# Mutating a minibinder against a Parcubacteria phosphoribosyltransferase

The target is a phosphoribosyltransferase from the Parcubacteria group.

Target sequence: MWEKIKNLVLDMIFPIPDLPLGLTVNNTLFCAVCRARLAENKKICHRQAPYLLGAAVNYNEAAIRQMIWQLKYRGRTGIAFLLARLLRDYLQKLNLNLKNYLIVPVPLSKERLRERGYNQAALIAKIVAEDLKMEFAENILTRIRHASPQVGAKDWTERKKNVAGCFVCPKPIKGQNILLVDDVSTSGATLNEAAKTLKAAGAKKIIGLVVAKAN

Starting binder: QKRIPSIKTELDPFPDNNGRPKTLAFVRIFDEDGEHRDYAFLFAEAPDSEKFKRRLQDVLDKLRAAM

Predicted complex (target, then binder):
């Protein structure tokens, strides 16, 4: 009896509120390389990019920085519902055909997962998948330790964020369209490495979807 | 003997880019087994916090009445 009452009341009492005041949700995809807004046909201006970037908002919004910081560093996992609602509104504005897309969160390293207790990208991605009735797969992509002796000058510069060569995709995914989810894209290094790994494993179209991007 | 469902809240005010107040509201709702669900809300301006607190109190009262 109490379990049924709990679940019914908890799921119905706190509907995720409408998009917070003062946040402007983007209405286009972006080039993964130069961050230019893509035209209506969603054409890649840098054709060698492994993915198109989707970002619901810009990271310069104080409310966004605060929400992401609270989610990443203060254990406020309820923030994932707010951020997922931003992504849902953004995806609705894009009006993309996401049939046959698989939602894949960018994984944390085992060390960071142990420290934080959860993968924030996975929390957000799971809610989005439930809201849009899309398939979700958390174990498609695995983060491995970056081998420090790989650092050449070029590798060192582009891989200072400890992301270079750090993903593996152990299962074949040939022909699969991927919605690759993370919370933020700043330099784009993490999404780029993850998307390259998925492409090497046979992924077809990749959209890197984040709550917020740096300009 | 059974735990009464309860709600814990924390309000975290902060300024936006223009110095206008915003508030993150964190809500933890415990069930009778001591398990919880966590929610978050973003409010513009402080007056919405009073409406939020009243809604939370109404929820708690309904849960207690169902026991």
């Amino acid at each position: 009896m109490w379990e049924k009452i709990k679940n019914l009341v908890l799921d119905m009492i706190f509907p995720i509120p409408d998009l917070p005041l003062g946040l402007t949700v983007n209405n286009t995809l972006f080039c993964a390389v130069c961050r230019a807004r893509l035209a209506e046909n969603k054409k890649i201006c840098h054709r060698q990019a492994p993915y198109l970037l989707g970002a619901a908002v810009n990271y310069n919004e104080a409310a966004i920085r605060q929400m992401i910081w609270q989610l990443k560093y203060r254990g406020r996992t309820g923030i994932a519902f707010l951020l997922a609602r931003l992504l849902r509104d953004y995806l609705q504005k894009l009006n993309l055909n996401l049939k046959n897309y698989l939602i894949v969160p960018v994984p944390l390293s085992k060390e960071r997962l142990r420290e934080r207790g959860y993968n924030q990208a996975a929390l957000i991605a799971k809610i989005v998948a439930e809201d849009l009735k899309m398939e979700f797969a958390e174990n498609i992509l695995t983060r491995i330790r970056h081998a420090s002796p790989q650092v050449g000058a070029k590798d060192w510069t582009e891989r200072k964020k400890n992301v270079a060569g750090c993903f593996v995709c152990p299962k074949p995914i040939k022909g699969q369209n991927i919605l690759l989810v993370d919370d933020v894209s700043t330099s784009g290094a993490t999404l780029n490495e993850a998307a390259k790994t998925l492409k090497a494993a046979g992924a077809k179209k990749i959209i890197g979807l984040v709550v917020a991007k740096a300009n | 003997q059974k735990r009464i469902p309860s709600i814990k809240t924390e309000l975290d005010p902060f300024p936006d880019n223009n110095g206008r107040p915003k508030t993150l509201a964190f809500v933890r709702i415990f069930d009778e087994d001591g398990e919880h669900r966590d929610y978050a809300f973003l409010f513009a301006e402080a007056p919405d916090s009073e409406k939020f607190k009243r809604r939370l109190q109404d929820v708690l009262d309904k849960l207690r009445a169902a026991m």

Every structure and outcome here is a computer prediction, with no assay behind it.

## Round 1: A40->T

Is A40->T, in the binder's third strand, beneficial, detrimental or neutral?

It is predicted to be detrimental. Alanine rests against the target's G78 and I79, whereas the threonine variant cannot be placed reliably. A branched, polar side chain may fit poorly so close to the target's helix. The starting design remains the running best.

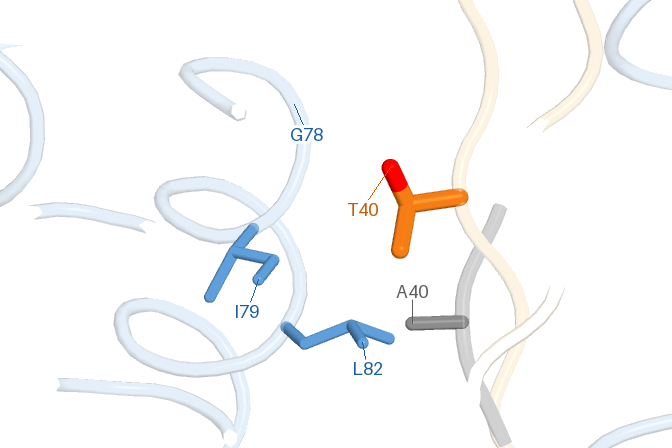
A40->T, with the old side chain gray, the new one orange, and the target's G78, I79 and L82 blue. The close-ups each come from a single predicted structure, whose polar contacts are dashed; the discussion ignores those that don't recur across predictions.

## Round 2: V59->I

After V59->I in its helix, how well does this binder bind?

About as well as before, by prediction. Valine has no consistent partner here, while the slightly larger isoleucine reaches the target's M12. The added contact brings no clear benefit, so valine stays.

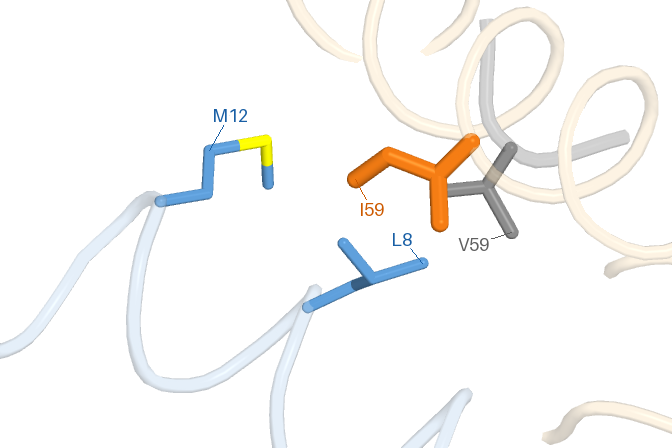
V59->I near the target's L8 and M12, with the old binder laid onto the new pose.

## Round 3: K22->M

Would ordering K22->M, in the second strand, give me a better binder?

Yes, a better one is predicted. Lysine hydrogen-bonds to the backbone of the target's L21, while methionine makes no lasting contact. The binder shifts: its L63 meets the target's M12, its N17 lets go of the N60 backbone, and its L24 leaves M67. Removing a charge near nonpolar target residues may help, though the contacts leave the cause open. This becomes the running best.

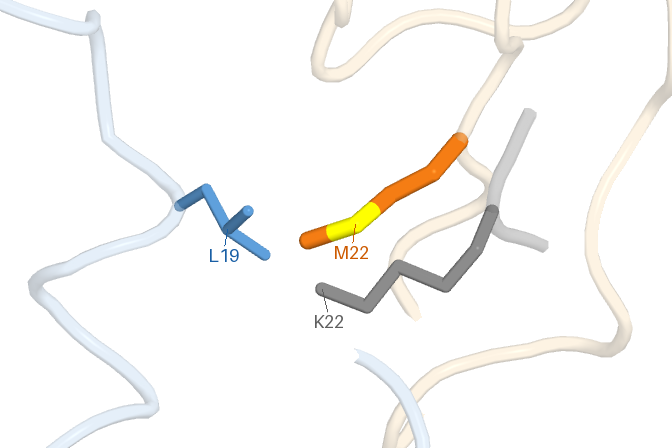
K22->M near the target's L19, with the old binder laid onto the new pose.

## Round 4: D12->Y

Is D12->Y, in the first strand, expected to enhance or reduce affinity?

It is expected to reduce it sharply. Aspartate hydrogen-bonds to the target's Q70, and with tyrosine no dependable complex emerges. A bulky ring probably cannot replace a short carboxylate at this polar patch. D12 stays.

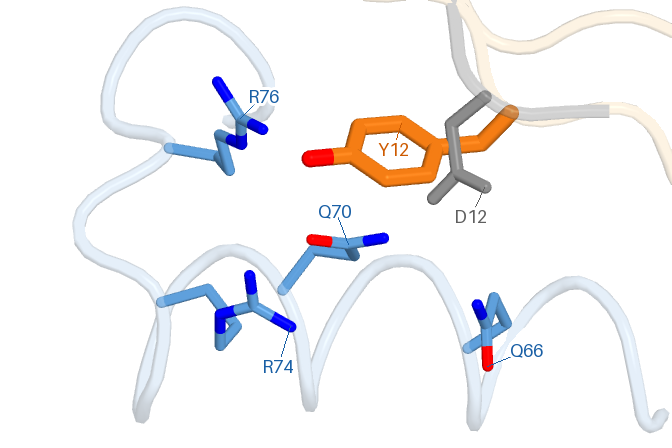
D12->Y laid onto the earlier pose, beside the target's Q66, Q70, R74 and R76.

## Round 5: M22->Y

Which label fits the second-strand mutation M22->Y: beneficial, detrimental or neutral?

Beneficial, according to the prediction. Where methionine has no regular partner, tyrosine grazes the target's L19, P20 and L21. Elsewhere, the binder's D12 and N17 gain hydrogen bonds to the target's Q66 and R65 respectively, and its L24 returns to the target's M67. The broad ring may steady the binder against this nonpolar stretch. Y22 joins the running best.

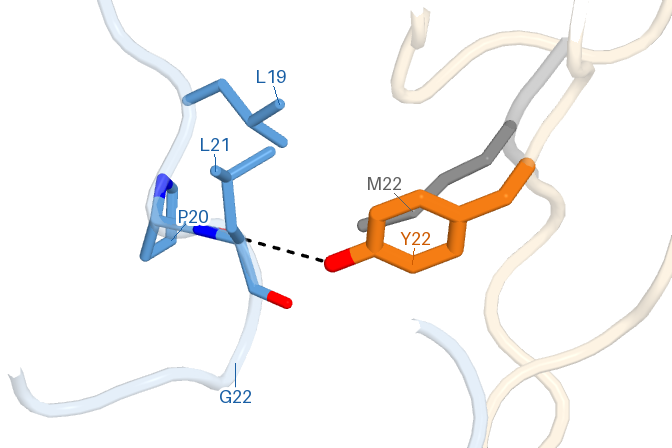
M22->Y beside the target's L19, P20, L21 and G22.

## Round 6: Y22->S

How well does the binder bind after Y22->S at that same position?

The prediction is far less well. Tyrosine's light touch on the target's L19 to L21 gives way to an uncertain placement of the whole binder. Serine is probably too small and polar to stand in for the ring. Y22 stays.

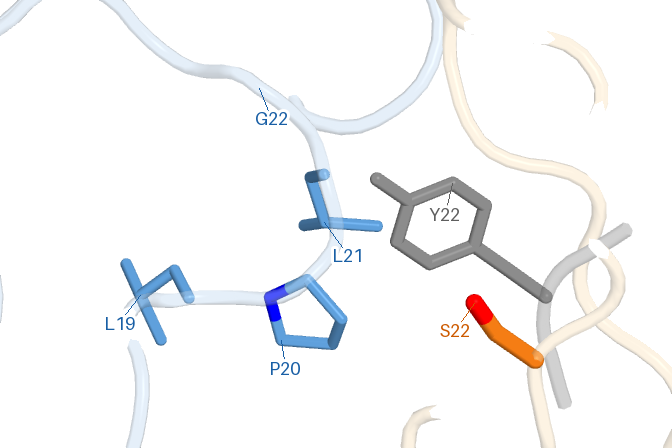
Y22->S beside the target's L19, P20, L21 and G22.

## Round 7: D38->M

Would I get a better binder by ordering D38->M, in the third strand?

No, a much worse one is predicted. Aspartate brushes the target's T77, G78 and F81, while methionine lies against R76 and G78. Losing a negative charge near the target's arginine may cost more than the packing returns. D38 is kept.

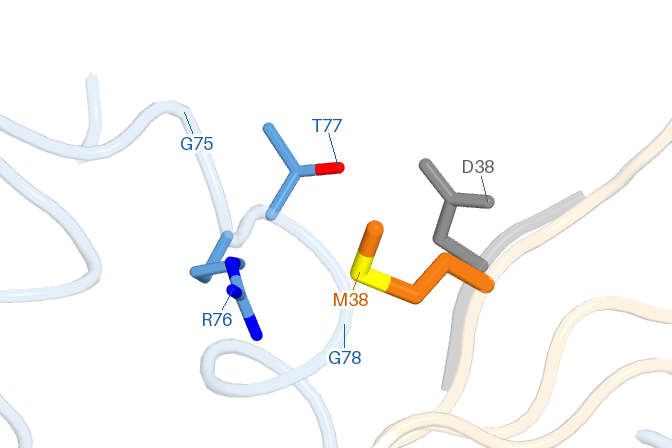
D38->M near the target's G75, R76, T77 and G78.

## Round 8: Y39->L

Should Y39->L, in the third strand, be affinity-enhancing or affinity-reducing?

It is expected to be strongly reducing. Tyrosine nestles among the target's I5, V9 and F81, spanning two helices, and the leucine variant finds no trustworthy pose. Leucine is hydrophobic but presumably lacks the ring's reach and flat face. Y39 remains.

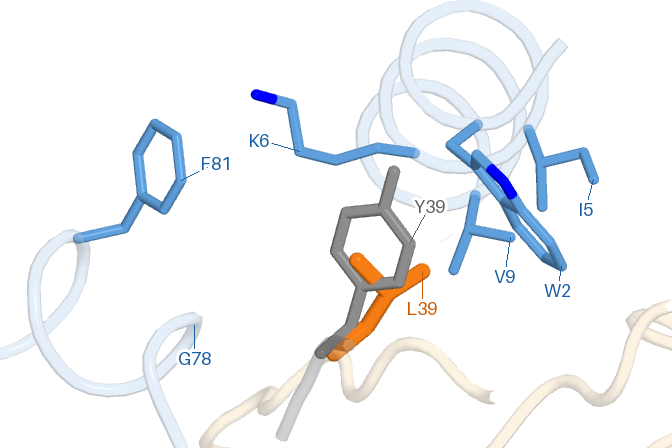
Y39->L among target residues including I5, V9 and F81.

## Round 9: Y22->R

Is Y22->R, in the second strand, best called beneficial, detrimental or neutral?

It is computed to be highly detrimental. Without the ring skimming the target's L19 to L21, the binder has no clear position. Arginine is large, so size alone seems insufficient. As with lysine, its charge may suit these nonpolar neighbors poorly. Y22 is retained.

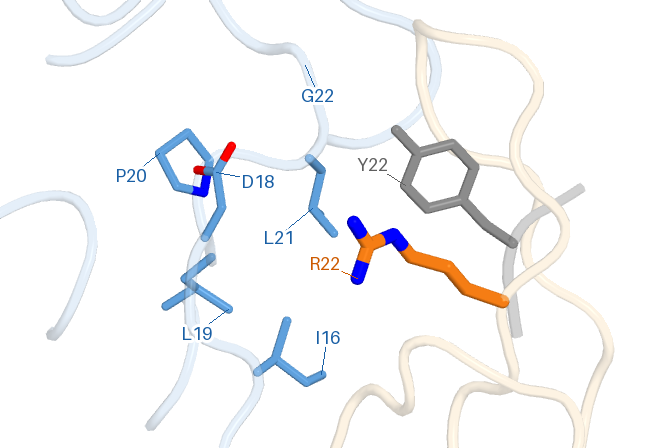
Y22->R near target residues including D18, L19, P20 and L21.

## Round 10: R37->G

After R37->G in the third strand, how well does this binder bind?

Much less well, as modelled. Arginine lies against the target's W2, and glycine gives up that contact. The binder's P5 and H36 move onto W2 and its M67 reaches the target's I5, but its I29 leaves I5 and its D31 loses a hydrogen bond to W2. Glycine probably both removes a packing surface and loosens the strand. R37 stays.

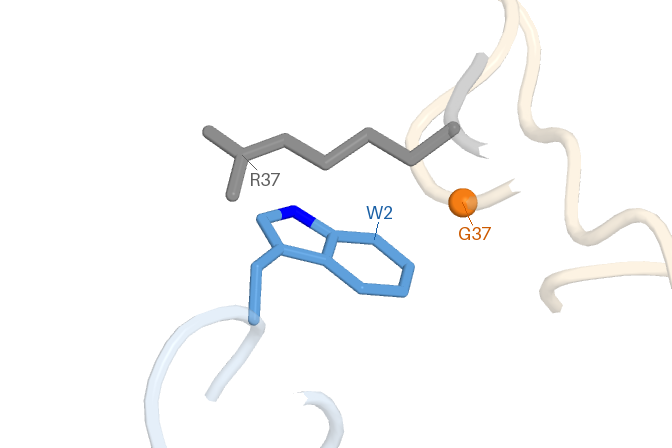
R37->G beside the target's W2.

## Round 11: D31->I

Would ordering D31->I, in the second strand, improve on what I have?

No, the predicted binder is far worse. Aspartate both touches and hydrogen-bonds to the target's W2, while the isoleucine variant has no reliable placement. Isoleucine's side chain cannot form that bond, which may explain the loss. D31 remains.

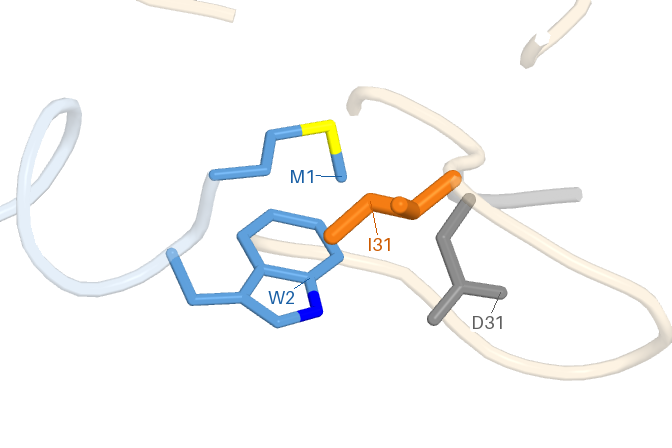
D31->I laid onto the earlier pose, near the target's M1 and W2.

## Round 12: F26->W

Is F26->W, in the second strand, expected to raise or lower affinity?

It is expected to lower it. Both rings sit against the target's Q70, R76 and I79. With tryptophan, the binder's A44 reaches the target's L21, but its D12 loses the hydrogen bond to Q66. The larger ring may nudge the neighboring polar contacts out of line. F26 is kept.

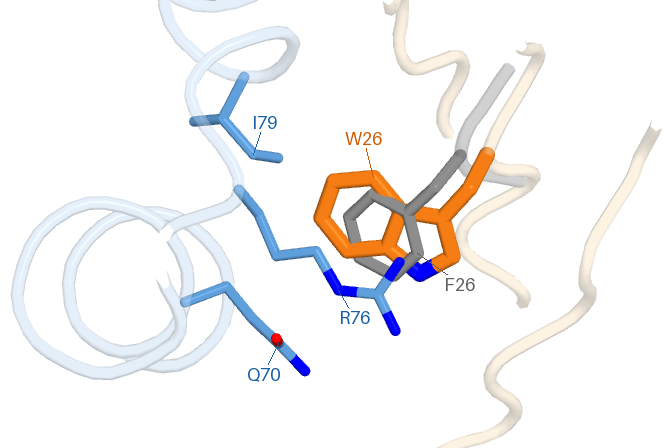
F26->W beside the target's Q70, R76 and I79.

## Round 13: A40->T

With Y22 now present, is the third-strand mutation A40->T beneficial, detrimental or neutral?

The prediction is again detrimental. Threonine keeps alanine's contact with the target's I79 and adds a hydrogen bond to its backbone, but the binder's L24 loses touch with I79. The extra bulk seems to disturb a close fit despite the new bond. A40 stays.

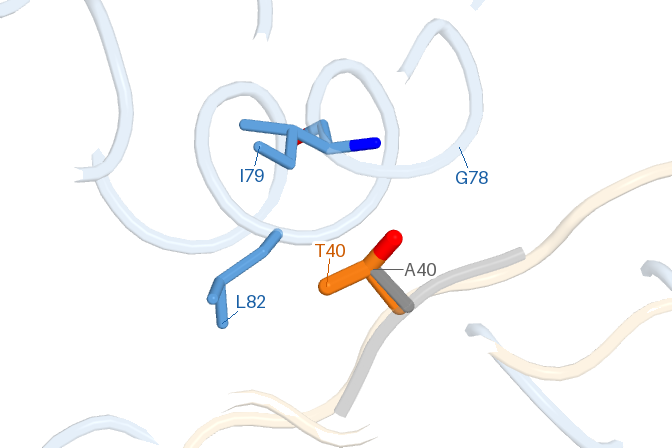
A40->T beside the target's G78, I79 and L82.

## Round 14: D31->M

How well does the binder bind with D31->M in its second strand?

Predicted binding is much weaker. Methionine keeps neither aspartate's hydrogen bond nor its packing with the target's W2. The binder shifts, its D12 and N17 lose their bonds to the target's Q66 and R65, and its Y39 leaves I5. Both nonpolar replacements fare badly, suggesting a need for a short polar group. D31 is retained.

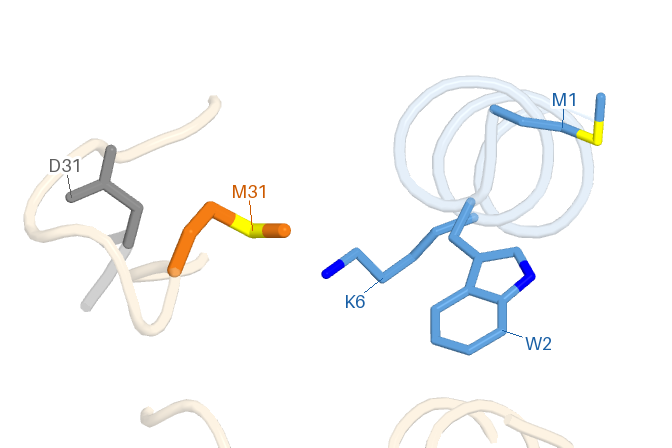
D31->M near the target's M1, W2 and K6.

## Round 15: H36->Y

Would ordering H36->Y, in the third strand, give me a better binder than I have now?

Yes, it is predicted to be better. Neither histidine nor tyrosine touches the target consistently, so the contacts do not explain the gain. An effect on the binder's own sheet is possible. Y36 is carried into the running best.

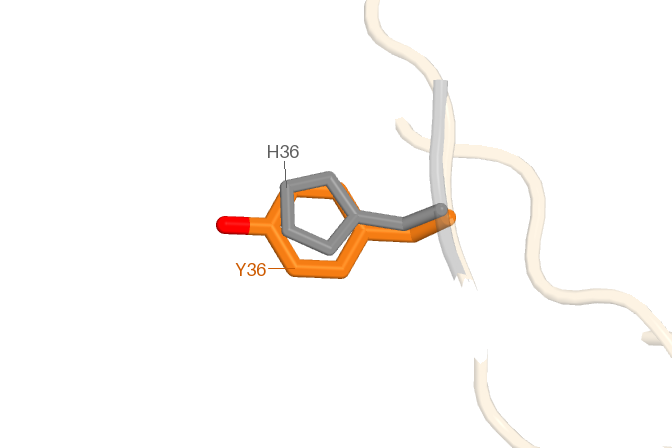
H36->Y, with no target residue close enough to be drawn.

## Round 16: V59->P

Is V59->P, in the binder's helix, expected to be affinity-enhancing or affinity-reducing?

A large reduction is expected. In the running best, valine now touches the target's M12, and proline does too. However, the binder's Y39, F41 and K62 leave the target's I5, V9 and M12 respectively, while its P5 and D31 pick up M1 and its L63 picks up L8. Proline lacks the backbone NH that helices rely on, and probably distorts this one. V59 stays.

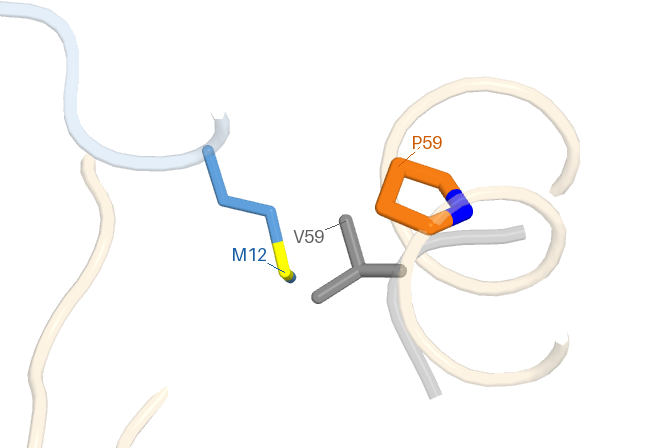
V59->P beside the target's M12.

## Round 17: I29->K

Does I29->K, in the second strand, count as beneficial, detrimental or neutral?

It is predicted to be severely detrimental. Isoleucine tucks against the target's W2 and I5, and the lysine variant yields no convincing complex. Burying a charge in this hydrophobic patch is likely costly. I29 remains.

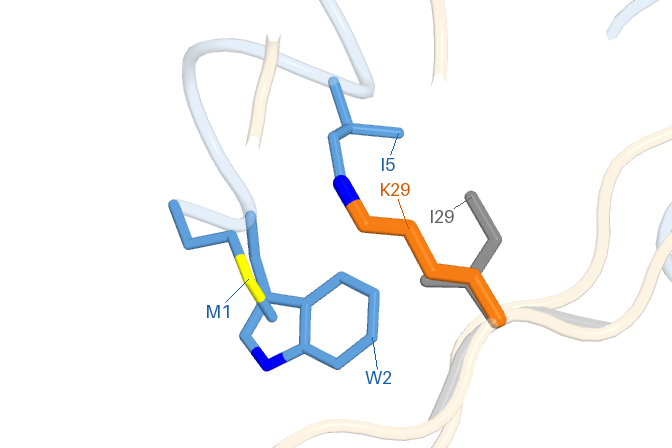
I29->K laid onto the earlier pose, near the target's M1, W2 and I5.

## Round 18: L42->V

After L42->V in the third strand, how well does this binder bind?

Less well than before, by prediction. Leucine reaches the target's M67 and L82, but valine reaches only L82. The binder's L24 also loses the target's M67, although its A66 gains K4. Valine appears too short to fill this hydrophobic space, and L42 is kept.

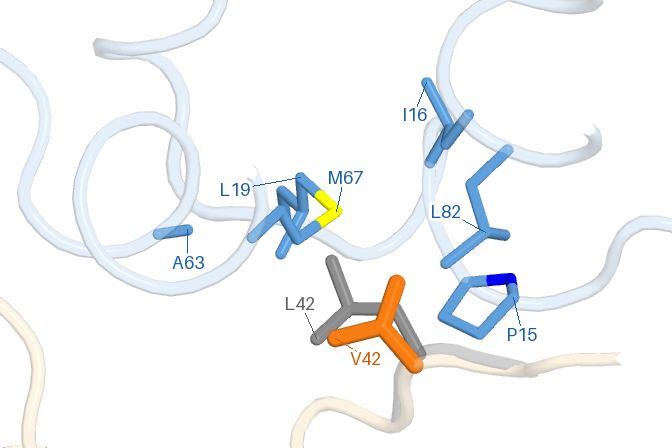
L42->V among target residues including I16, M67 and L82.

## Which design comes out best?

The overall best carries K22->Y/H36->Y, with position 22 reached by way of methionine. It is predicted to bind far better than the starting design, and its interface is modelled with confidence.

Final binder: QKRIPSIKTELDPFPDNNGRPYTLAFVRIFDEDGEYRDYAFLFAEAPDSEKFKRRLQDVLDKLRAAM

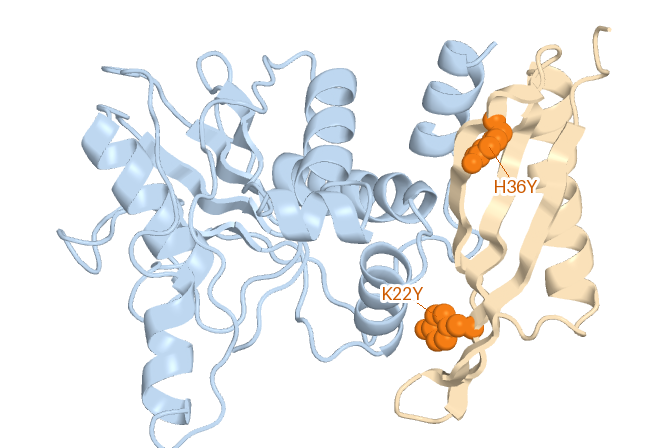
The final complex, with the target pale blue, the binder pale orange and the side chains that differ from the start as orange spheres.

## What does this target want from a binder?

The predictions favor a sheet with closely fitted hydrophobic side chains. The binder's L24, F26, A40 and L42 cover the target's M67, I79 and L82, with phenylalanine preferred to tryptophan at 26, small alanine at 40 and leucine's full reach at 42. Toward the target's N-terminus, they favor nonpolar I29, aromatic Y39, and D31 and R37 around the target's W2, with an unbroken binder helix beside M12.

Polar contacts complete the modelled interface: the binder's E10 pairs with the target's R76, its D12 with Q66 and Q70, and its N17 with N60 and R65. Of these only D12 is tested by mutation. Tyrosines at 22 and 36 and aspartate at 38 are also favored, despite little or no direct contact.

The predictions argue against positive charge at binder positions 22 and 29, serine at 22, a bulky ring at 12, nonpolar replacements at 31 and 38, glycine at 37 and proline at 59. They also suggest judging each new contact by what it displaces, since threonine at 40 gains a hydrogen bond and still fares worse.